The starting design was a 67-residue helical minibinder set against the putative ribosomal protein YlxQ from Clostridia.

Target sequence: MNDVYNLLGLAYRAGKVAWGYQAVMAALKRRKVFLLLMAGDSSPRLKRKLLTTCREYAIEGIVYGDKVTMGAALGKPPCAVVGVTDANLARLIRQHVREVGA

Starting design: MMKRLIRRIFREAIRELERLGDPELVDIAKDLMEAALERPDAVTERDIRRVLRFLIRLARRHARARQ

Modelled complex:
């Protein structure tokens, strides 16, 4: 499992990651999400909806990985979306993904 | 995992991050340590070391970029 997924797993235990659509949307409404990760195998309709939501809240959304791997990174069932709820962690992940081209 | 081991591994990494001058990564590492101490059975030494090596690698990259 790669560095981003290892970090997300530990960060989830630290309360810095929202898992799944409902938790992500609840955290967004509280203005706690700084980066949204969408599974690449999510439906095109869901990805469009999530990208529109990211624009509405002025946060970055990244298509990353797949449902099974994203869930497994957190020790959870497959999921279409996770939200990073710590600004420093979000910046770190965004920067690393851009540099590695993952 | 033993809490004493968790504290030792994290504190060693945090000292290195502090020497590298990366307060954001120090804060992230401190938050992760507190979470691991709350539920030591939910983490493994391997998982912690993998994440901490990654954070240190990033801090070294950040430090070089400042020179």

The binder sat with its second and third helices against the target. Binder residues L25, I28 and L58 gathered around target L92, while binder L32, V43 and V51 met target L10. Binder A35 rested on target A14, and binder F54 lay against target D3 and H96. Around these contacts, binder E24, R57 and R61 formed salt bridges with target R91, D3 and E99, respectively. All structures and binding outcomes described here were computational estimates, and none was measured.

The first mutant changed F to N at position 10, in binder helix 1, where the phenylalanine had no stable contact with the target. Predicted binding was essentially unchanged, and the start remained the working design. The asparagine made no stable contact either, and new contacts elsewhere, including a hydrogen bond from binder H62 to target Q95, brought no evident benefit.

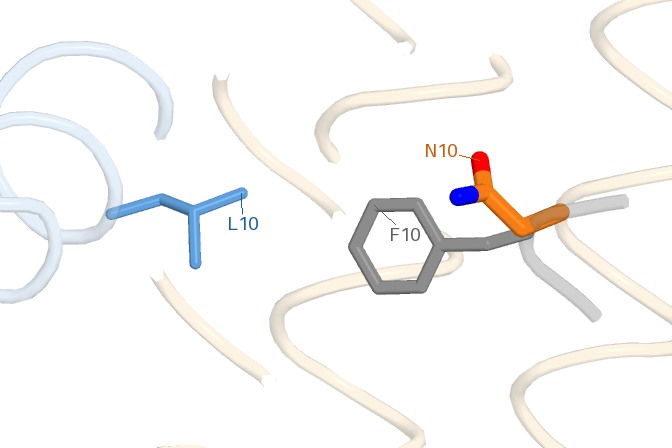
F to N at binder position 10 is shown near target L10, with the old side chain gray, the new one orange and the target residue blue. Each close-up shows one of several predicted models, with close polar atoms joined by dashes; the discussion ignores those that don't recur across predictions.

In helix 3, F to L at position 54 replaced the ring that lay against target D3 and H96. The modelled interface deteriorated sharply. Leucine touched target D3 and L7 but no longer H96, and the backbone hydrogen bond between binder A42 and target R13 disappeared. A smaller, branched side chain probably could not span the surface that the flat ring had covered.

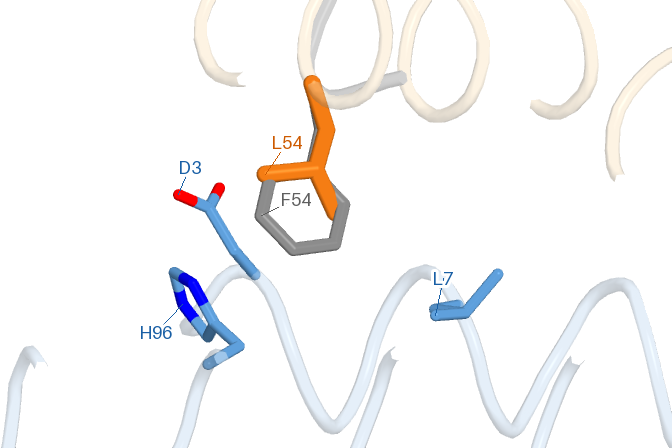
F to L at binder position 54 is shown with target D3, L7 and H96.

A to V at position 35 enlarged the helix 2 residue resting on target A14. This mutant was predicted to bind far more weakly. Valine still touched A14, so the contacts alone did not explain the loss. One possibility was that the two proteins approached too closely here to accept a branched side chain.

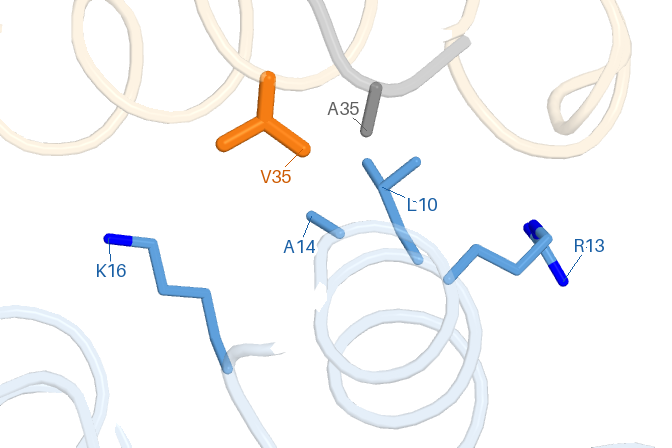
A to V at binder position 35 is shown with target L10, R13, A14 and K16.

L to I at position 32 rearranged a helix 2 side chain in contact with target L10. Predicted binding was reduced, although isoleucine kept that contact. The two residues have the same size and similar hydrophobicity, so the cost may have come from moving the branch closer to the backbone.

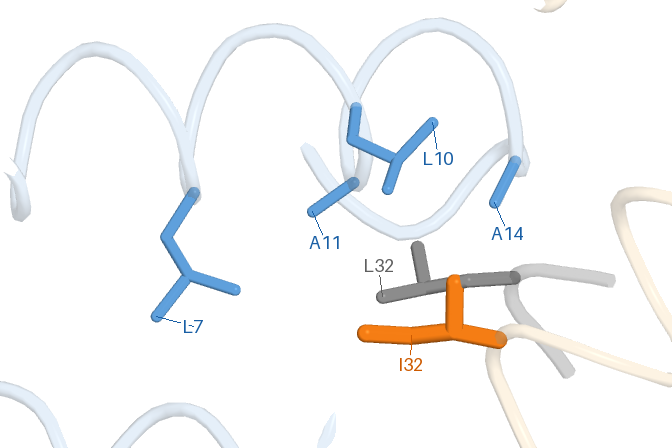
L to I at binder position 32 is shown with target L7, L10, A11 and A14.

F to H at position 54 put a smaller, polar ring where phenylalanine had met target D3 and H96. The mutant was far inferior by the score. It could not be placed reliably on the target, leaving its contacts unknown, but the result suggested that a ring alone was insufficient without the size or hydrophobic surface of phenylalanine.

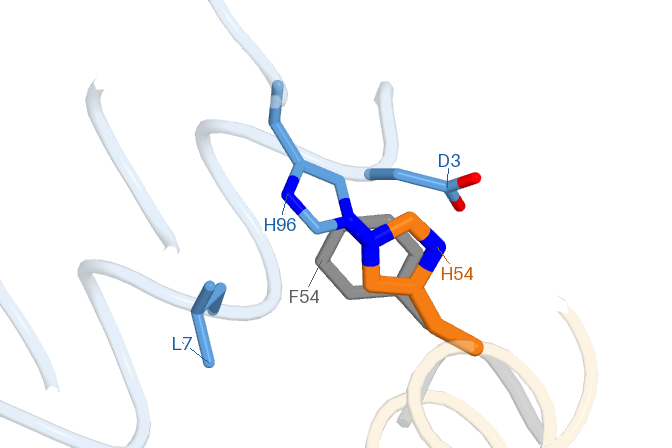
F to H at binder position 54 is shown with target D3, L7 and H96.

In the loop after helix 2, R to K at position 39 replaced an arginine that only grazed target R13. Predicted binding stayed about the same, and the substitution was not kept. Lysine preserved the positive charge and made no consistent contact, which fitted a position contributing little in this design.

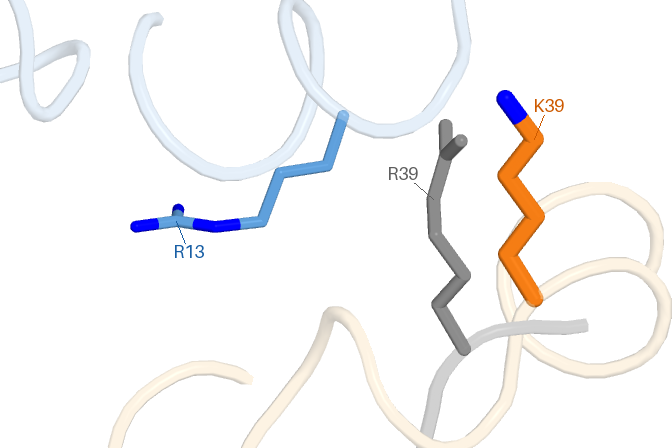
R to K at binder position 39 is shown with target R13.

F to T at position 54 exchanged the ring on target D3 and H96 for a short side chain bearing a hydroxyl. Predicted binding was greatly reduced, and no dependable arrangement of the complex emerged. Threonine probably offered too little reach and nonpolar surface, and it is also less comfortable in a helix.

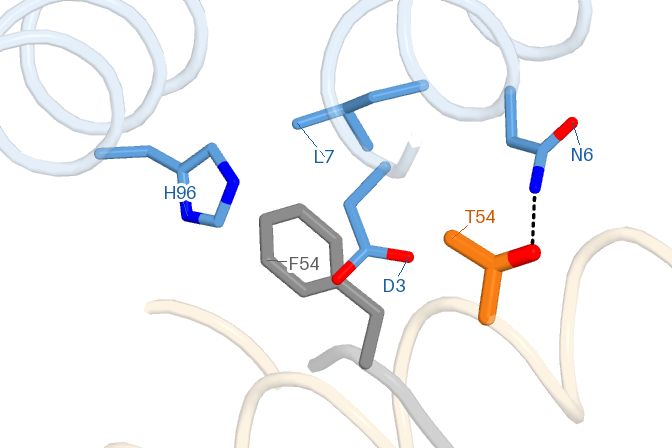
F to T at binder position 54 is shown with target D3, N6, L7 and H96.

F to K at position 54 introduced a flexible, positively charged chain at the same contact with target D3 and H96. The modelled interface deteriorated severely. The binder's placement was uncertain, so no salt bridge to D3 could be assumed. Any attraction to that acid apparently failed to make up for the missing ring.

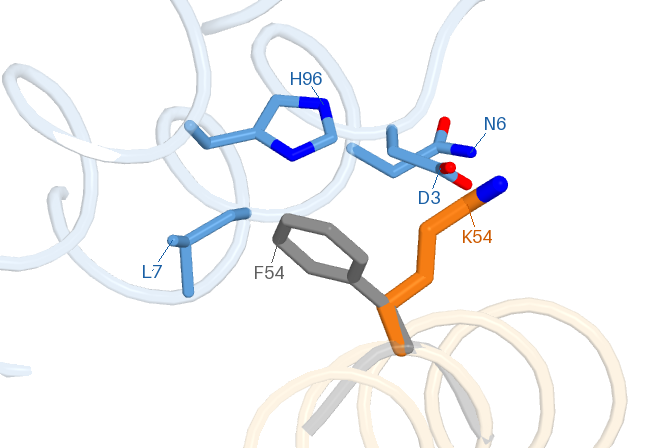
F to K at binder position 54 is shown with target D3, N6, L7 and H96, with the mutant laid onto the earlier design's pose.

I to V at position 28 trimmed one carbon from a helix 2 residue touching target N88, L89 and L92. Predicted binding was improved, and this mutant became the working design. Valine kept N88 and L92, while binder D31 now touched target D86 and N88 and hydrogen-bonded to the latter. Binder A42 lost its hydrogen bond to target R13, and binder L58 left target L92. The smaller side chain may have let helix 2 settle more favorably around N88.

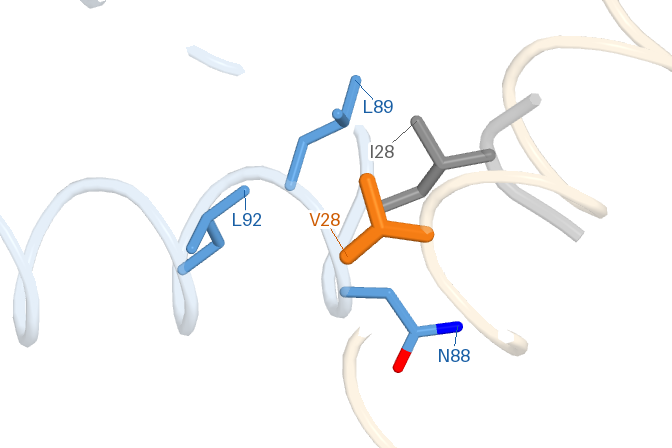
I to V at binder position 28 is shown with target N88, L89 and L92.

E to R at position 38 reversed the charge of a helix 2 residue with no regular partner on the target. The mutant was predicted to bind more weakly than the working design. Arginine came close to target K16, and several contacts shifted, with binder V28 losing target L92. Repulsion from the basic stretch containing target R13 and K16 was a likely cause.

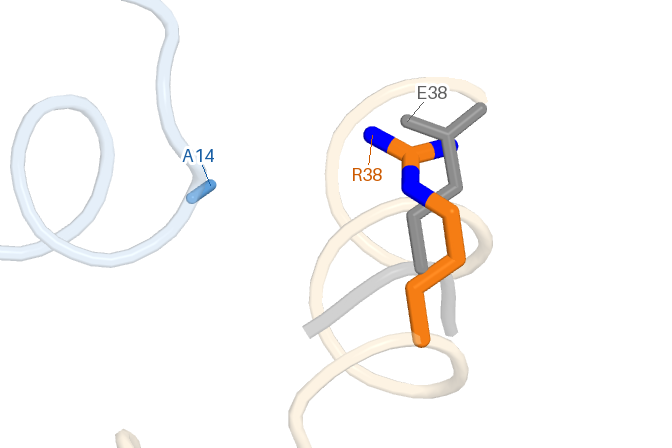
E to R at binder position 38 is shown with target A14.

A to S at position 35 added a hydroxyl to the alanine, which lay against target K16 in the working design. Predicted binding fell steeply. Serine touched target A14 instead, and binder D31 lost its packing against target D86 and N88. Taken with the valine mutant, this suggested a close contact that tolerated neither extra bulk nor a polar group shielded from water.

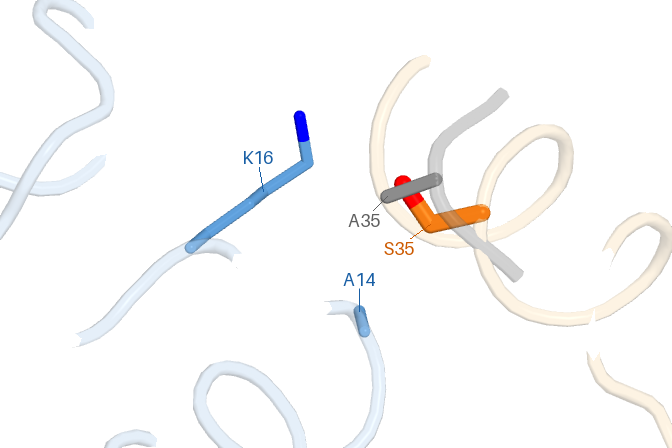
A to S at binder position 35 is shown with target A14 and K16.

L to F at position 55 enlarged a helix 3 residue that had only brushed target L92. The modelled interface improved, and the substitution joined V28 in the working design. Phenylalanine reached both target L7 and L92, while binder L32 gained target A11 and lost target L89. The ring probably filled hydrophobic space between two target helices that leucine had left open.

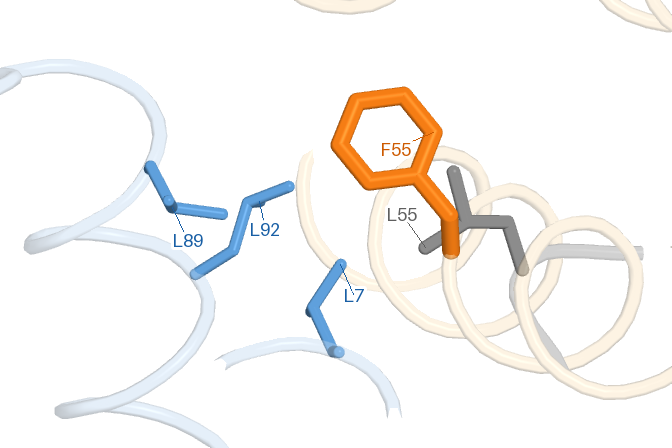
L to F at binder position 55 is shown with target L7, L89 and L92.

V to R at position 28 replaced a valine that, in the updated model, made only glancing contact with target K16, D86 and N88. The result was inferior by the score. Arginine lay against target N88 and L92 but brought its charge near target R91, and binder L32 and A35 lost target A11 and A14, respectively. Repulsion and added bulk may both have unsettled helix 2.

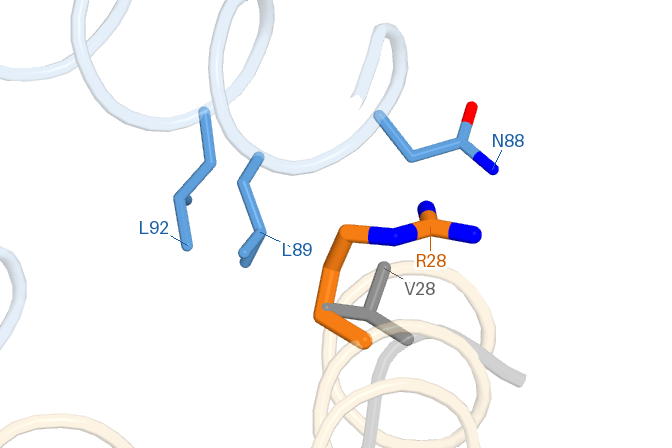
V to R at binder position 28 is shown with target N88, L89 and L92, with the old binder laid onto the new pose.

A to D at position 42 put an acid on a loop residue in light contact with target R13. Predicted binding was reduced. Aspartate remained at the fringe of R13 and formed no salt bridge, and the contacts offered no clear explanation for the decline.

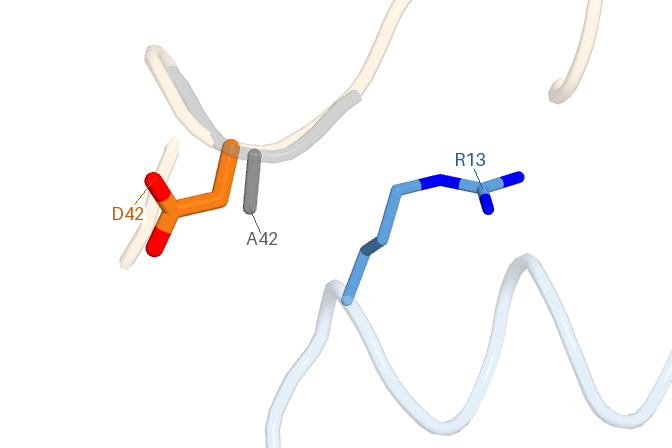
A to D at binder position 42 is shown with target R13, with the old binder laid onto the new pose.

F to Y at position 54 added a hydroxyl to the ring, which now touched target D3, V4, L7 and H96. Predicted binding was about the same, so phenylalanine stayed. Tyrosine kept D3 and H96 and hydrogen-bonded to H96, but no longer packed against V4 or L7. Retaining the six-membered ring probably explained why it was tolerated where leucine, histidine, threonine and lysine were not.

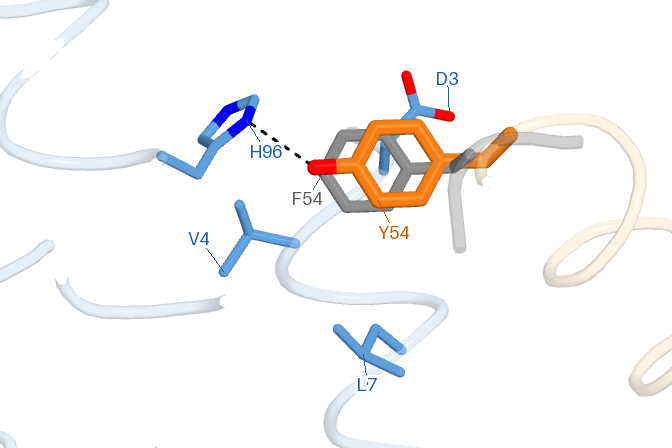
F to Y at binder position 54 is shown with target D3, V4, L7 and H96.

V to Q at position 51 placed a longer, polar side chain where helix 3 met target N6 and L7. This mutant was predicted to bind much more weakly. Its position on the target was too uncertain for contacts to be read. An amide may have been difficult to accommodate against this largely nonpolar part of the target helix.

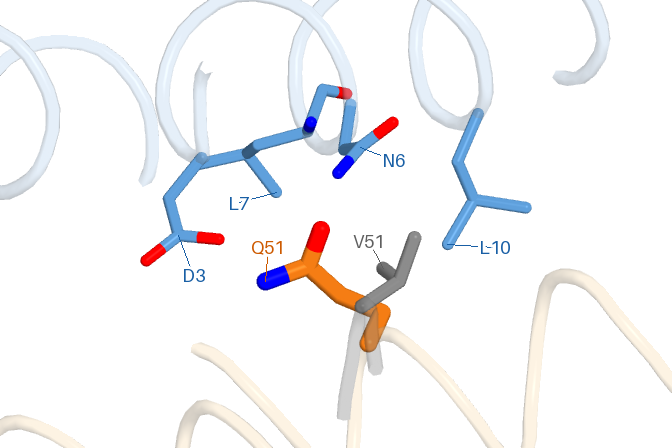
V to Q at binder position 51 is shown with target D3, N6, L7 and L10.

E to L at position 24 removed a helix 2 acid that touched target N88 in the working design and had paired with target R91 at the start. The mutant was predicted to bind more tightly and became the working design, with V28 and F55 retained. Leucine lay against target N88, R91 and L92, and binder D27 also reached N88, although binder V51 lost target N6. Extending the nonpolar cover around L92 was probably worth more than an intermittent salt bridge.

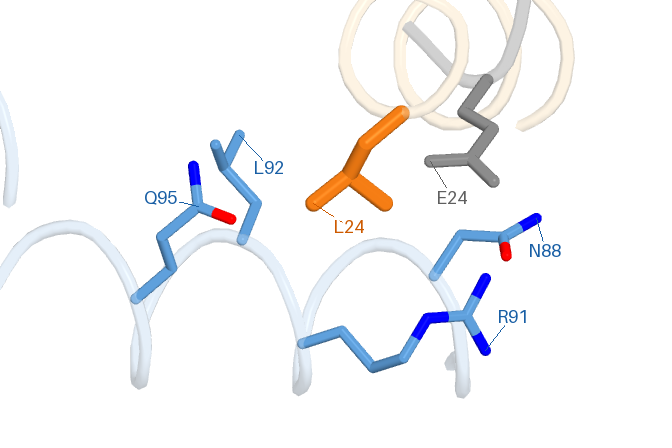
E to L at binder position 24 is shown with target N88, R91, L92 and Q95, with the old binder laid onto the new pose.

V to T at position 28 swapped a methyl for a hydroxyl on a residue now seated against target N88, L89 and L92. The mutant was about level by the score, and valine was retained. Threonine kept those contacts and hydrogen-bonded to the backbone of N88, while binder D27 lost its contact there. Its similar shape probably preserved the fit, with the new bond perhaps offsetting the cost of burying a hydroxyl.

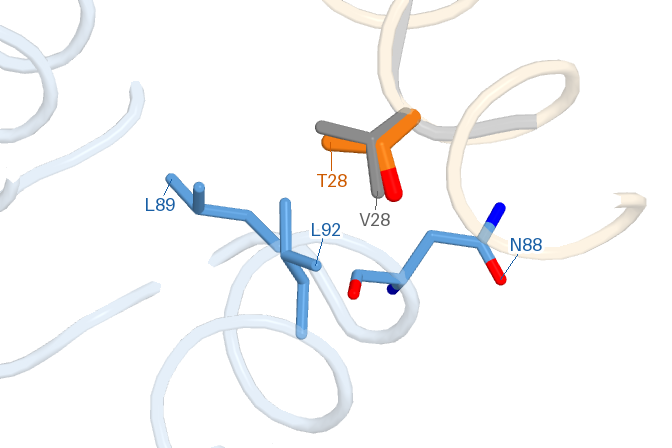
V to T at binder position 28 is shown with target N88, L89 and L92.

V to G at position 51 removed the side chain then resting on target L7 and L10. The modelled interface deteriorated. Glycine scarcely reached L10, and binder loop residues R39, A42 and V43 lost contacts, although binder F10 and L32 gained contact with target L10. Lost hydrophobic packing and a more flexible helix were plausible causes.

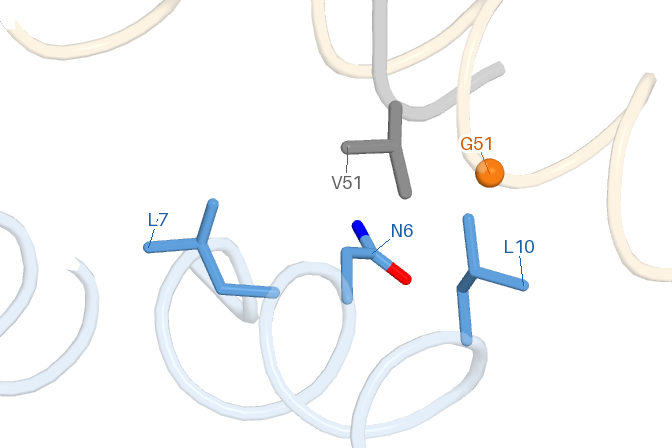
V to G at binder position 51 is shown with target N6, L7 and L10.

The best design overall carried E to L at position 24, I to V at position 28 and L to F at position 55. It was far superior to the start by the score, and its interface was predicted with confidence.

Final design: MMKRLIRRIFREAIRELERLGDPLLVDVAKDLMEAALERPDAVTERDIRRVLRFFIRLARRHARARQ

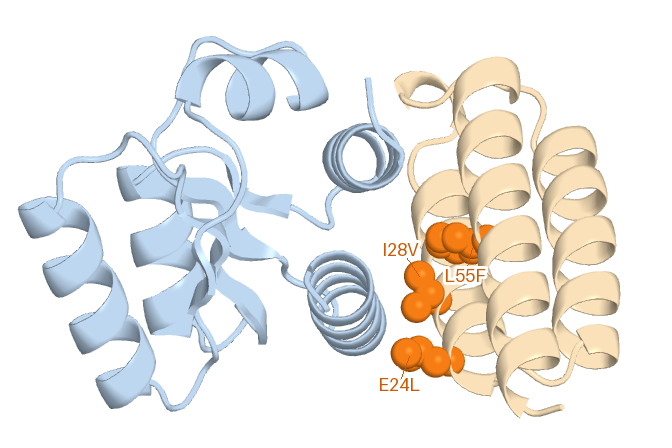
The whole final complex is shown with the target pale blue, the binder pale orange and the side chains that differ from the start as orange spheres.

The predictions favored a binder that covered the target's hydrophobic surface at L7, L10 and L92 with closely fitted side chains. On binder helix 3, that meant phenylalanine or tyrosine at position 54 against target D3 and H96, phenylalanine at 55 spanning target L7 and L92, and a compact nonpolar valine at 51. On binder helix 2, they favored leucine at 24 and a small branched residue, valine or threonine, at 28, both against target N88 and L92. Leucine was preferred to isoleucine at binder position 32, and alanine to valine or serine at 35, beside target A14 and K16.

The largest predicted losses came from giving up the six-membered ring at binder position 54, adding bulk or polarity at 35, or placing glutamine at 51. The predictions also disfavored glycine at 51, aspartate at 42, and arginine at 28 or 38, where it approached target R91 or K16. Hydroxyls that added hydrogen bonds at binder positions 28 and 54 left predicted binding about level, whereas each retained substitution supplied a nonpolar side chain that appeared to fit its site better.